# Nanobody design against an Acinetobacter DUF2789 family protein

Target, a DUF2789 family protein from Acinetobacter: MQNVQITLETLFQTLGLASDEKDMDLFVDNHQLDASVKLENAPFWNDEQRQILANYKSTNEEWVIIIDLLDELLHGE

Starting nanobody, numbered sequentially along the chain: QLQLVESGGGLVQAGGSMRLSCAASRNFDFLVVGWHRQAPGKQRELVAKILLGFTYYADSVKGRFTISRDNTKNTVYLQMNSLKVEDTAVYYCAAKEVGDSWGYWGQGTQVTVSS

Structure prediction before any mutation:
Amino acid sequence: MQNVQITLETLFQTLGLASDEKDMDLFVDNHQLDASVKLENAPFWNDEQRQILANYKSTNEEWVIIIDLLDELLHGE
Amino acid sequence: QLQLVESGGGLVQAGGSMRLSCAASRNFDFLVVGWHRQAPGKQRELVAKILLGFTYYADSVKGRFTISRDNTKNTVYLQMNSLKVEDTAVYYCAAKEVGDSWGYWGQGTQVTVSS
Repeated sequence: MQNVQITLETLFQTLGLASDEKDMDLFVDNHQLDASVKLENAPFWNDEQRQILANYKSTNEEWVIIIDLLDELLHGE
Repeated sequence: QLQLVESGGGLVQAGGSMRLSCAASRNFDFLVVGWHRQAPGKQRELVAKILLGFTYYADSVKGRFTISRDNTKNTVYLQMNSLKVEDTAVYYCAAKEVGDSWGYWGQGTQVTVSS
């Protein structure tokens, strides 16, 4: 049985994104969202990515924490 | 429950540098920490924030200001370089839980940039 440590890196990997620290920094810098745009509604997600984010937020408490972290990082202001 | 104390402000000439410190009364490594400023007659604005090594900067300070954290001292810093008269403001340290509004505020430290 594998133990999955839920982290920001794991979320990036699940979304099919490059996930080392430098890649995550660049993603955050380049994908800042207007305050009115919820993370799950951001225009740069494809349909599969959007569905992954919605499913995790609705069904898994531990993923909610990591998704909220990403949402915070993408809303700088 | 969490107290934030700013220090390091004062008078500096344009083009100069200054470093602000925000000391916390307890560990705040997993909180969002930000520096805000309020110039006379202006609304308070976020200048920079840090969360787990990720940083954000307002466009007006990008490339001139650097936010950093020393976890061993429960302290966040704002290094301000190439200061301009328009950087004159009261600078406030603030902290919050991820996803929340800014709920913890220091009392502020005055930064005055003279030409």

All structures and binding outcomes described here are computed predictions, not experimental measurements.

## 1. Positions 30, 99 and 101

The nanobody takes F to L at position 30, G to L at position 99 and S to D at position 101. This mutant ranks level with the parent sequence (the best design so far), which is kept. In CDR3, L99 preserves the backbone hydrogen bond to target E72 and adds packing against target D68, D71 and E72, without net benefit here. Positions 30 and 101 make no steady contact before or after.

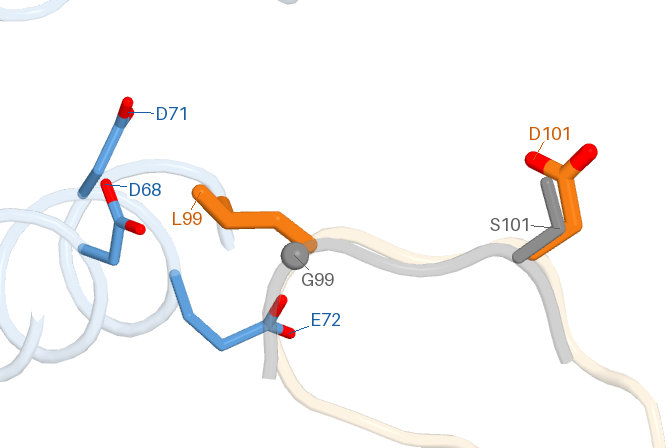
G to L at position 99 and S to D at position 101 with target D68, D71 and E72, showing old side chains in gray, new ones in orange and target residues in blue. Each close-up shows one of several predicted models, with close polar atoms joined by dashes; some don't hold up in repeat predictions, and the text doesn't count them.

## 2. Positions 56, 96 and 100

Together, Y to F at position 56, K to R at position 96 and D to G at position 100 are predicted to diminish binding. Without its hydroxyl, the CDR2 ring at 56 trades target Q32 and E77 for L73 while staying on G76. Binder R96 keeps the salt bridge to target E72, and position 100 stays off the interface. Binder K49 loses its hydrogen bonds to the backbone of target E72 and H75, which may contribute to the drop.

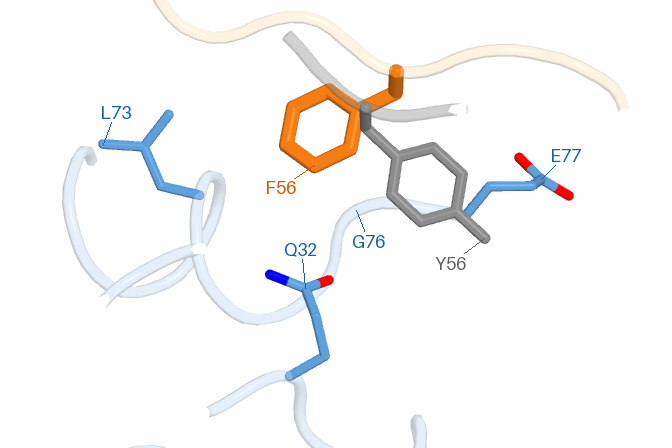
Y to F at position 56, with target Q32, L73, G76 and E77.

## 3. Positions 28, 56 and 99

With F to T at position 28, Y to F at position 56 and G to L at position 99, the mutant ranks far lower. It cannot be placed reliably on the target, so contacts cannot explain why. In the parent sequence, Y56 rests on target Q32, G76 and E77, G99 hydrogen-bonds to target E72, and F28 has no steady partner.

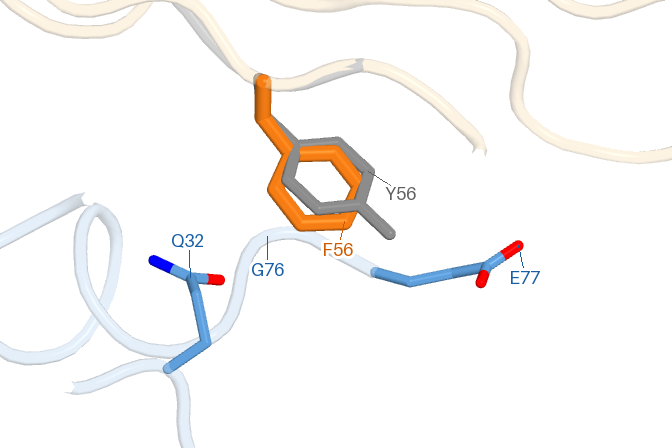
Y to F at position 56, overlaid on the parent's pose, with target Q32, G76 and E77.

## 4. Positions 56, 96 and 103

A mutant combining Y to F at position 56, K to R at position 96 and G to K at position 103 is predicted to bind far worse. Its pose is uncertain. Binder G103 has no steady target contact, so any harm from replacing it could be indirect, perhaps through lost CDR3 flexibility.

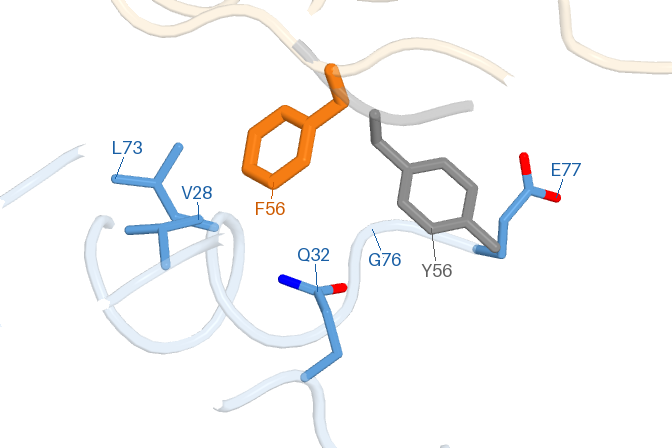
Y to F at position 56, with target V28, Q32, L73, G76 and E77.

## 5. Positions 96 and 103

Pairing K to R at position 96 with G to K at position 103 ranks far lower than the parent sequence. No dependable pose emerges even with binder Y56 intact, so this pair alone is enough for a large drop. The cause could be altered pairing with target E72 at position 96, a reshaped loop, or both.

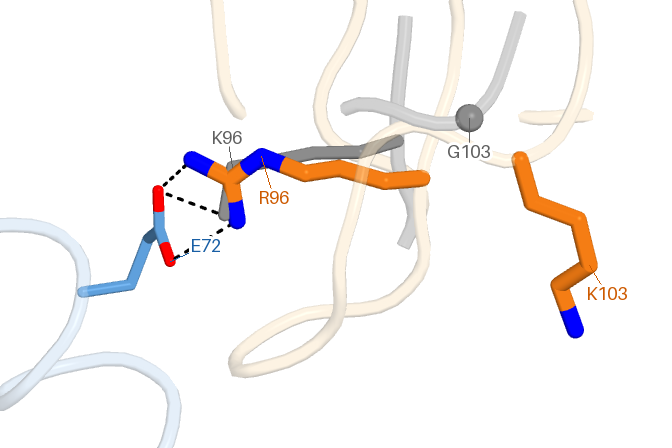
K to R at position 96 and G to K at position 103, with target E72.

## 6. Positions 51 and 99

Substituting L to I at position 51 and G to Y at position 99 is predicted to diminish binding. Binder Y99 adds packing on target D68 and D71 and a hydrogen bond to D71, while binder K62 gains a salt bridge to target D29. However, binder I51 keeps only target L69, losing E72 and L73. Isoleucine branches nearer the backbone and may fit this patch less well.

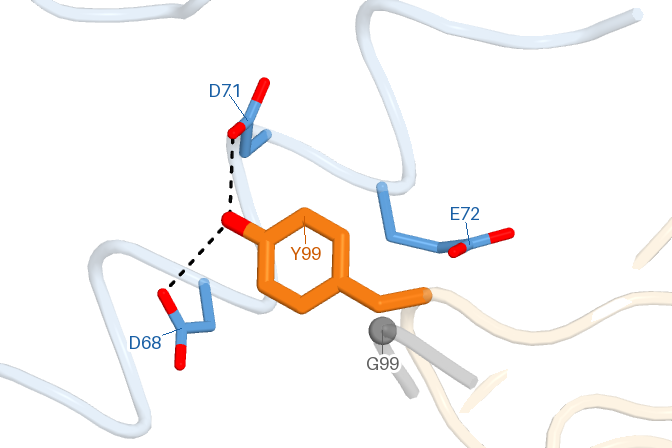
G to Y at position 99, with target D68, D71 and E72.

## 7. Positions 52 and 55

With L to V at position 52 and T to Y at position 55, both in CDR2, the mutant ranks lower. The shorter V52 no longer reaches target L69, and Y55 loses threonine's faint contact with target D29. Reduced hydrophobic packing is a plausible cause, though neither substitution is isolated.

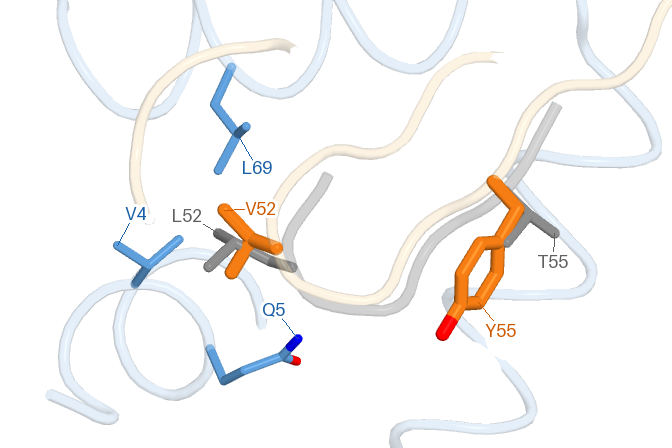
L to V at position 52 and T to Y at position 55, with target V4, Q5 and L69.

## 8. Positions 33, 56 and 96

This mutant carries V to M at position 33, Y to F at position 56 and K to R at position 96, and is predicted to bind much worse. There is no trustworthy pose to inspect. Binder V33 has no steady target contact, so methionine might disturb the nanobody's own packing, compounding changes at interface positions 56 and 96.

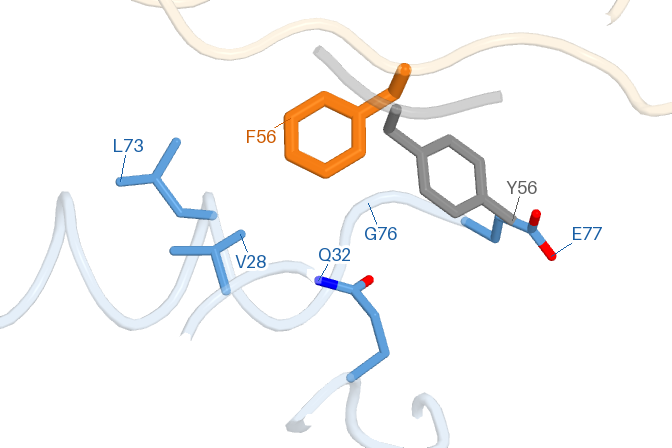
Y to F at position 56, with target V28, Q32, L73, G76 and E77.

## 9. Positions 32 and 98

Changing V to T at position 32 and V to T at position 98 is predicted to diminish binding sharply, leaving the pose unresolved. In the parent sequence, V32 lies against target E72 and V98 against target D68. Threonine is close to valine in shape but more polar, suggesting that at least one site prefers a nonpolar surface despite its acidic neighbor.

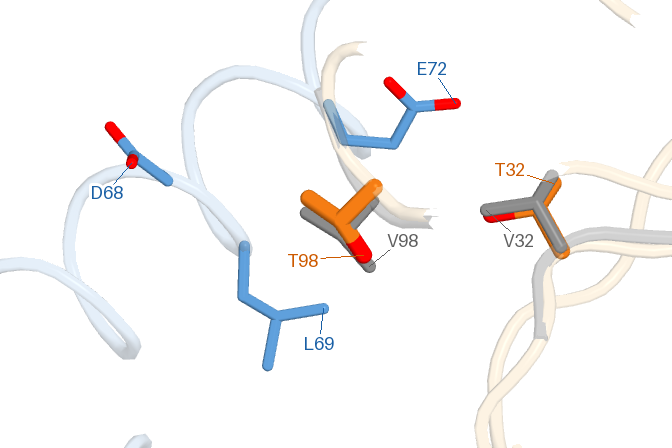
V to T at positions 32 and 98, with target D68, L69 and E72.

## 10. Positions 51, 56 and 99

The substitutions are L to V at position 51, Y to R at position 56 and G to L at position 99. The mutant ranks higher and becomes the parent sequence. Binder R56 leaves tyrosine's partners to lie against target V28 and form a salt bridge with D29. Binder L99 adds packing on target D68, D71 and E72, while V51 retains only target L69. Binder F54 exchanges target M24 for L69. Since L99 brings no net gain in mutant 1, the new charge pair is a likely contributor.

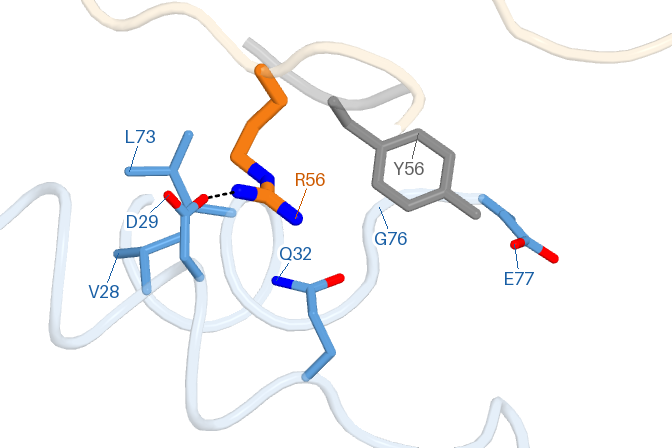
Y to R at position 56, with target V28, D29, Q32, L73, G76 and E77.

## 11. Positions 51 and 99

With V to L at position 51 and L to R at position 99, the nanobody is predicted to bind worse. Its L51 recovers target E72 and L73. Its R99 forms salt bridges with target D68 and D71, but stops packing against E72 and approaches the positive target K57. Repulsion and lost packing may outweigh the salt bridges.

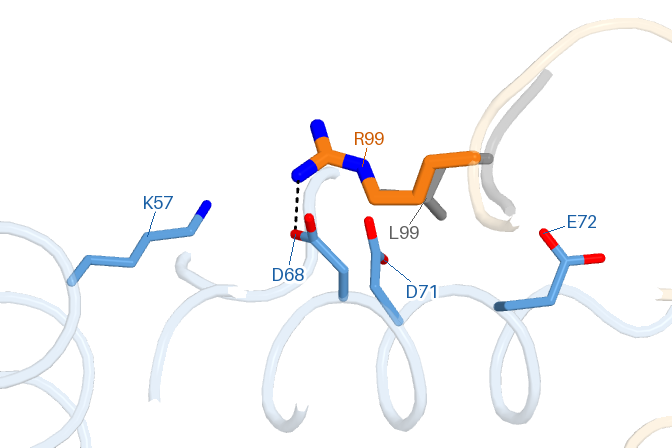
L to R at position 99, with target K57, D68, D71 and E72.

## 12. Positions 51 and 53

Combining V to L at position 51 with G to H at position 53 is predicted to boost binding, and both are carried forward. Binder L51 again spans target L69, E72 and L73. Where glycine has no steady contact, H53 rests on target E21 and hydrogen-bonds to D25.

Elsewhere, binder F30 gains target L69, and binder F54 shifts from L69 to target M24 and V28. Binder K49 loses its hydrogen bond to the target E72 backbone, and binder R56 leaves target V28. Because mutant 11 also restores L51, the comparison favors adding H53 and keeping L99 over introducing R99.

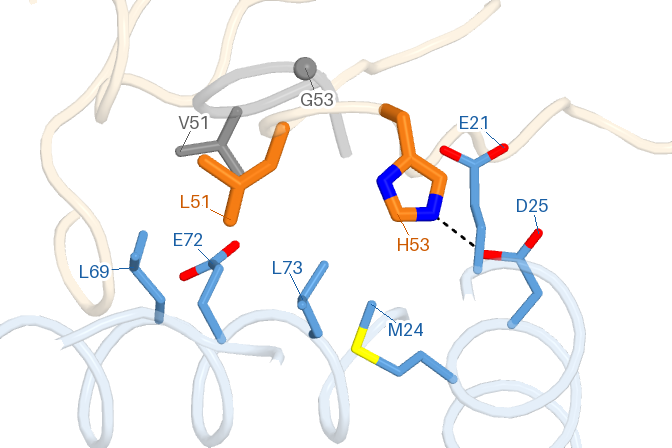
V to L at position 51 and G to H at position 53, with target E21, M24, D25, L69, E72 and L73.

## 13. Positions 30 and 99

The mutant with F to L at position 30 and L to G at position 99 ranks lower. Position 30 moves from target L69 to V4. Binder G99 keeps the backbone hydrogen bond but has no side chain to cover target D68, D71 and E72. These losses appear to outweigh a regained hydrogen bond from binder K49 to the target H75 backbone.

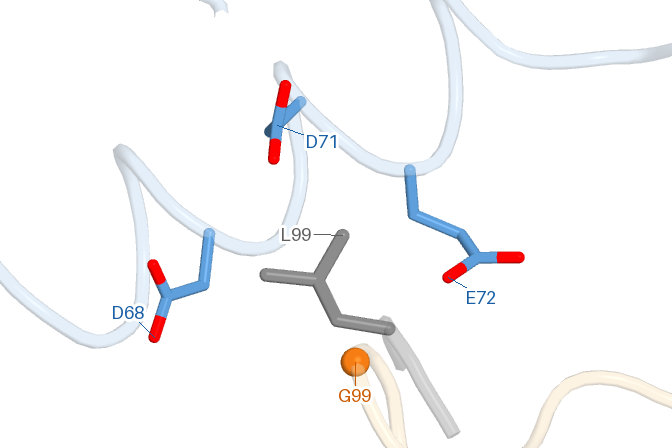
L to G at position 99, with target D68, D71 and E72.

## 14. Positions 28 and 98

Introducing F to T at position 28 and V to P at position 98 gives a mutant predicted to bind better, which becomes the parent sequence. Contacts do not explain the gain: position 28 stays off the interface, and P98 meets target D68, L69 and E72 just as valine does. Proline may stiffen CDR3 in a suitable shape, but T28 could also contribute.

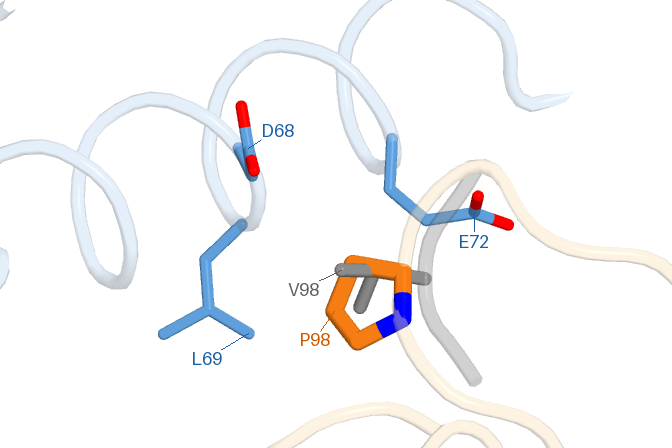
V to P at position 98, with target D68, L69 and E72.

## 15. Positions 55 and 56

After T to G at position 55 and R to F at position 56, predicted binding is essentially unchanged, and the parent sequence stays. Position 55 has no steady contact either way. Binder F56 replaces the salt bridge to target D29 with packing on target V28, L73 and G76, possibly an even exchange.

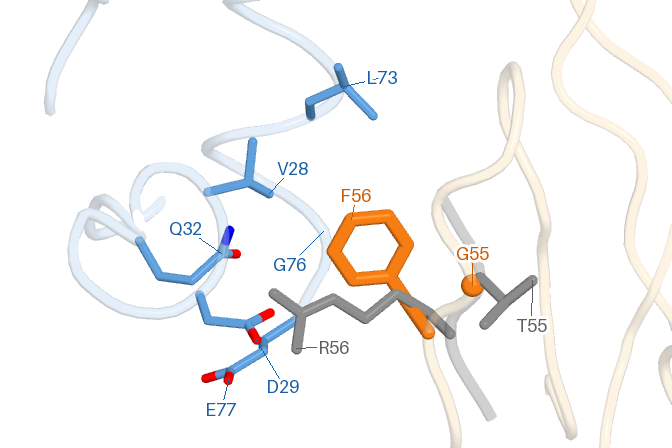
T to G at position 55 and R to F at position 56, with target V28, D29, L73 and G76.

## 16. Positions 32 and 54

Making V to Y at position 32 and F to R at position 54 is predicted to diminish binding greatly. Binder Y32 still touches target E72. Binder R54 forms salt bridges with target D25 and D29 but abandons the hydrophobic L8, M24 and L73. The salt bridges from binder K49 to target E72 and binder R56 to target D29 also disappear, so the new charge seems to displace useful interactions.

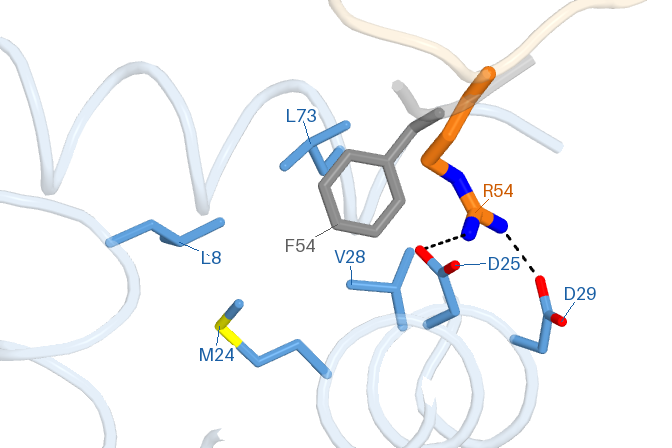
F to R at position 54, with target L8, M24, D25, V28, D29 and L73.

## 17. Positions 51, 52 and 54

This mutant has L to E at position 51, L to F at position 52 and F to W at position 54, and ranks far lower. Binder W54 keeps phenylalanine's partners, and F52 makes fuller contact with target L8. Binder E51, however, puts a negative charge beside target E72 and against L69 and L73, a likely penalty. Binder V32 and P98 also lose target E72, and binder F30 slides from target L69 to I65 and I66.

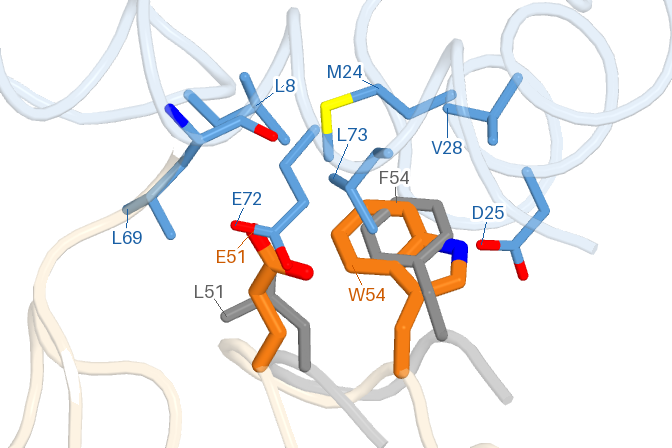
L to E at position 51 and F to W at position 54, with target L8, M24, D25, V28, L69, E72 and L73.

## 18. Positions 51, 56 and 99

With L to M at position 51, R to F at position 56 and L to K at position 99, the nanobody is predicted to bind far worse. Its M51 preserves leucine's contacts, while F56 gives up the salt bridge to target D29 and touches only L73. Binder K99 pairs with target D71, but both it and binder P98 stop packing against target E72. As in mutant 11, a positive charge at 99 seems a poor substitute for leucine.

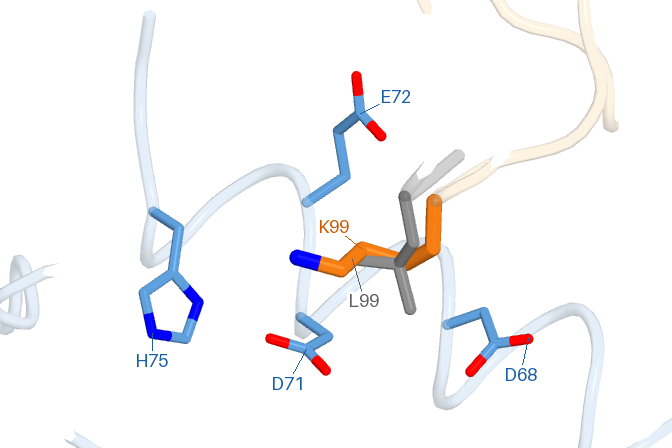
L to K at position 99, with target D68, D71, E72 and H75.

## 19. Positions 30, 54 and 96

The combination of F to R at position 30, F to Y at position 54 and K to T at position 96 ranks lower. Binder R30 leaves target L69 to hydrogen-bond with the target I6 backbone. Binder Y54 gains a hydrogen bond to target D25 but loses L8 and M24, and binder T96 forfeits the salt bridge to target E72. Any of these losses could account for the drop.

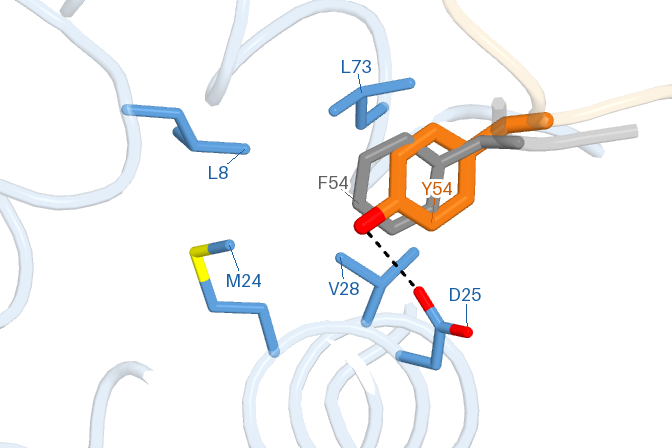
F to Y at position 54, with target L8, M24, D25, V28 and L73.

## Final design and target preferences

The best design is mutant 14, which ranks far higher than the start and has a confidently predicted interface. It carries F to T at position 28, G to H at position 53, Y to R at position 56, V to P at position 98 and G to L at position 99.

Final sequence: QLQLVESGGGLVQAGGSMRLSCAASRNTDFLVVGWHRQAPGKQRELVAKILLHFTRYADSVKGRFTISRDNTKNTVYLQMNSLKVEDTAVYYCAAKEPLDSWGYWGQGTQVTVSS

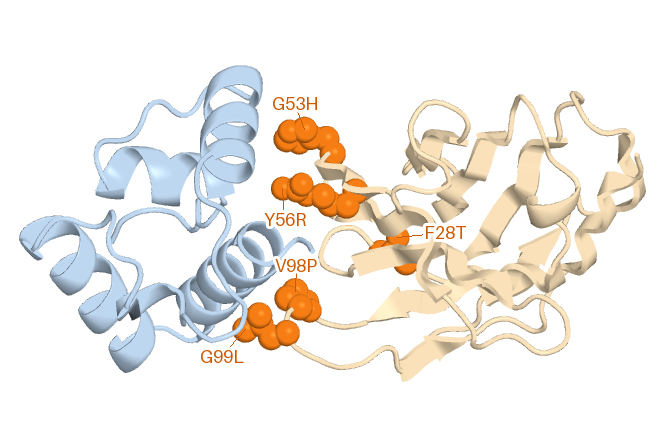
The final complex, with the target in pale blue, the binder in pale orange and side chains that differ from the start as orange spheres.

The predictions favor a hydrophobic center with polar and positive partners for the surrounding acids. In the binder, phenylalanine at 54 covers target L8, M24, D25, V28 and L73, leucine at 51 spans target L69, E72 and L73, and phenylalanine at 30 adds to the cover on L69.

Target E72 is the hub. It takes salt bridges from binder K49 and K96, a backbone hydrogen bond from binder position 99, and nonpolar packing from binder V32, P98 and L99. Along the other target helix, the predictions favor histidine at binder position 53 to hydrogen-bond with target D25, and arginine at 56 to pair with target D29, although F56 with G55 ranks about equally.

They disfavor charge at binder positions 51 and 54, lysine or arginine in place of L99, and threonine at both 32 and 98. Every mutant replacing binder K96 or G103 also ranks lower. These preferences are inferred from combined substitutions, but one pattern recurs: an extra salt bridge or hydrogen bond often fails to improve predicted binding when nonpolar packing is lost along with it.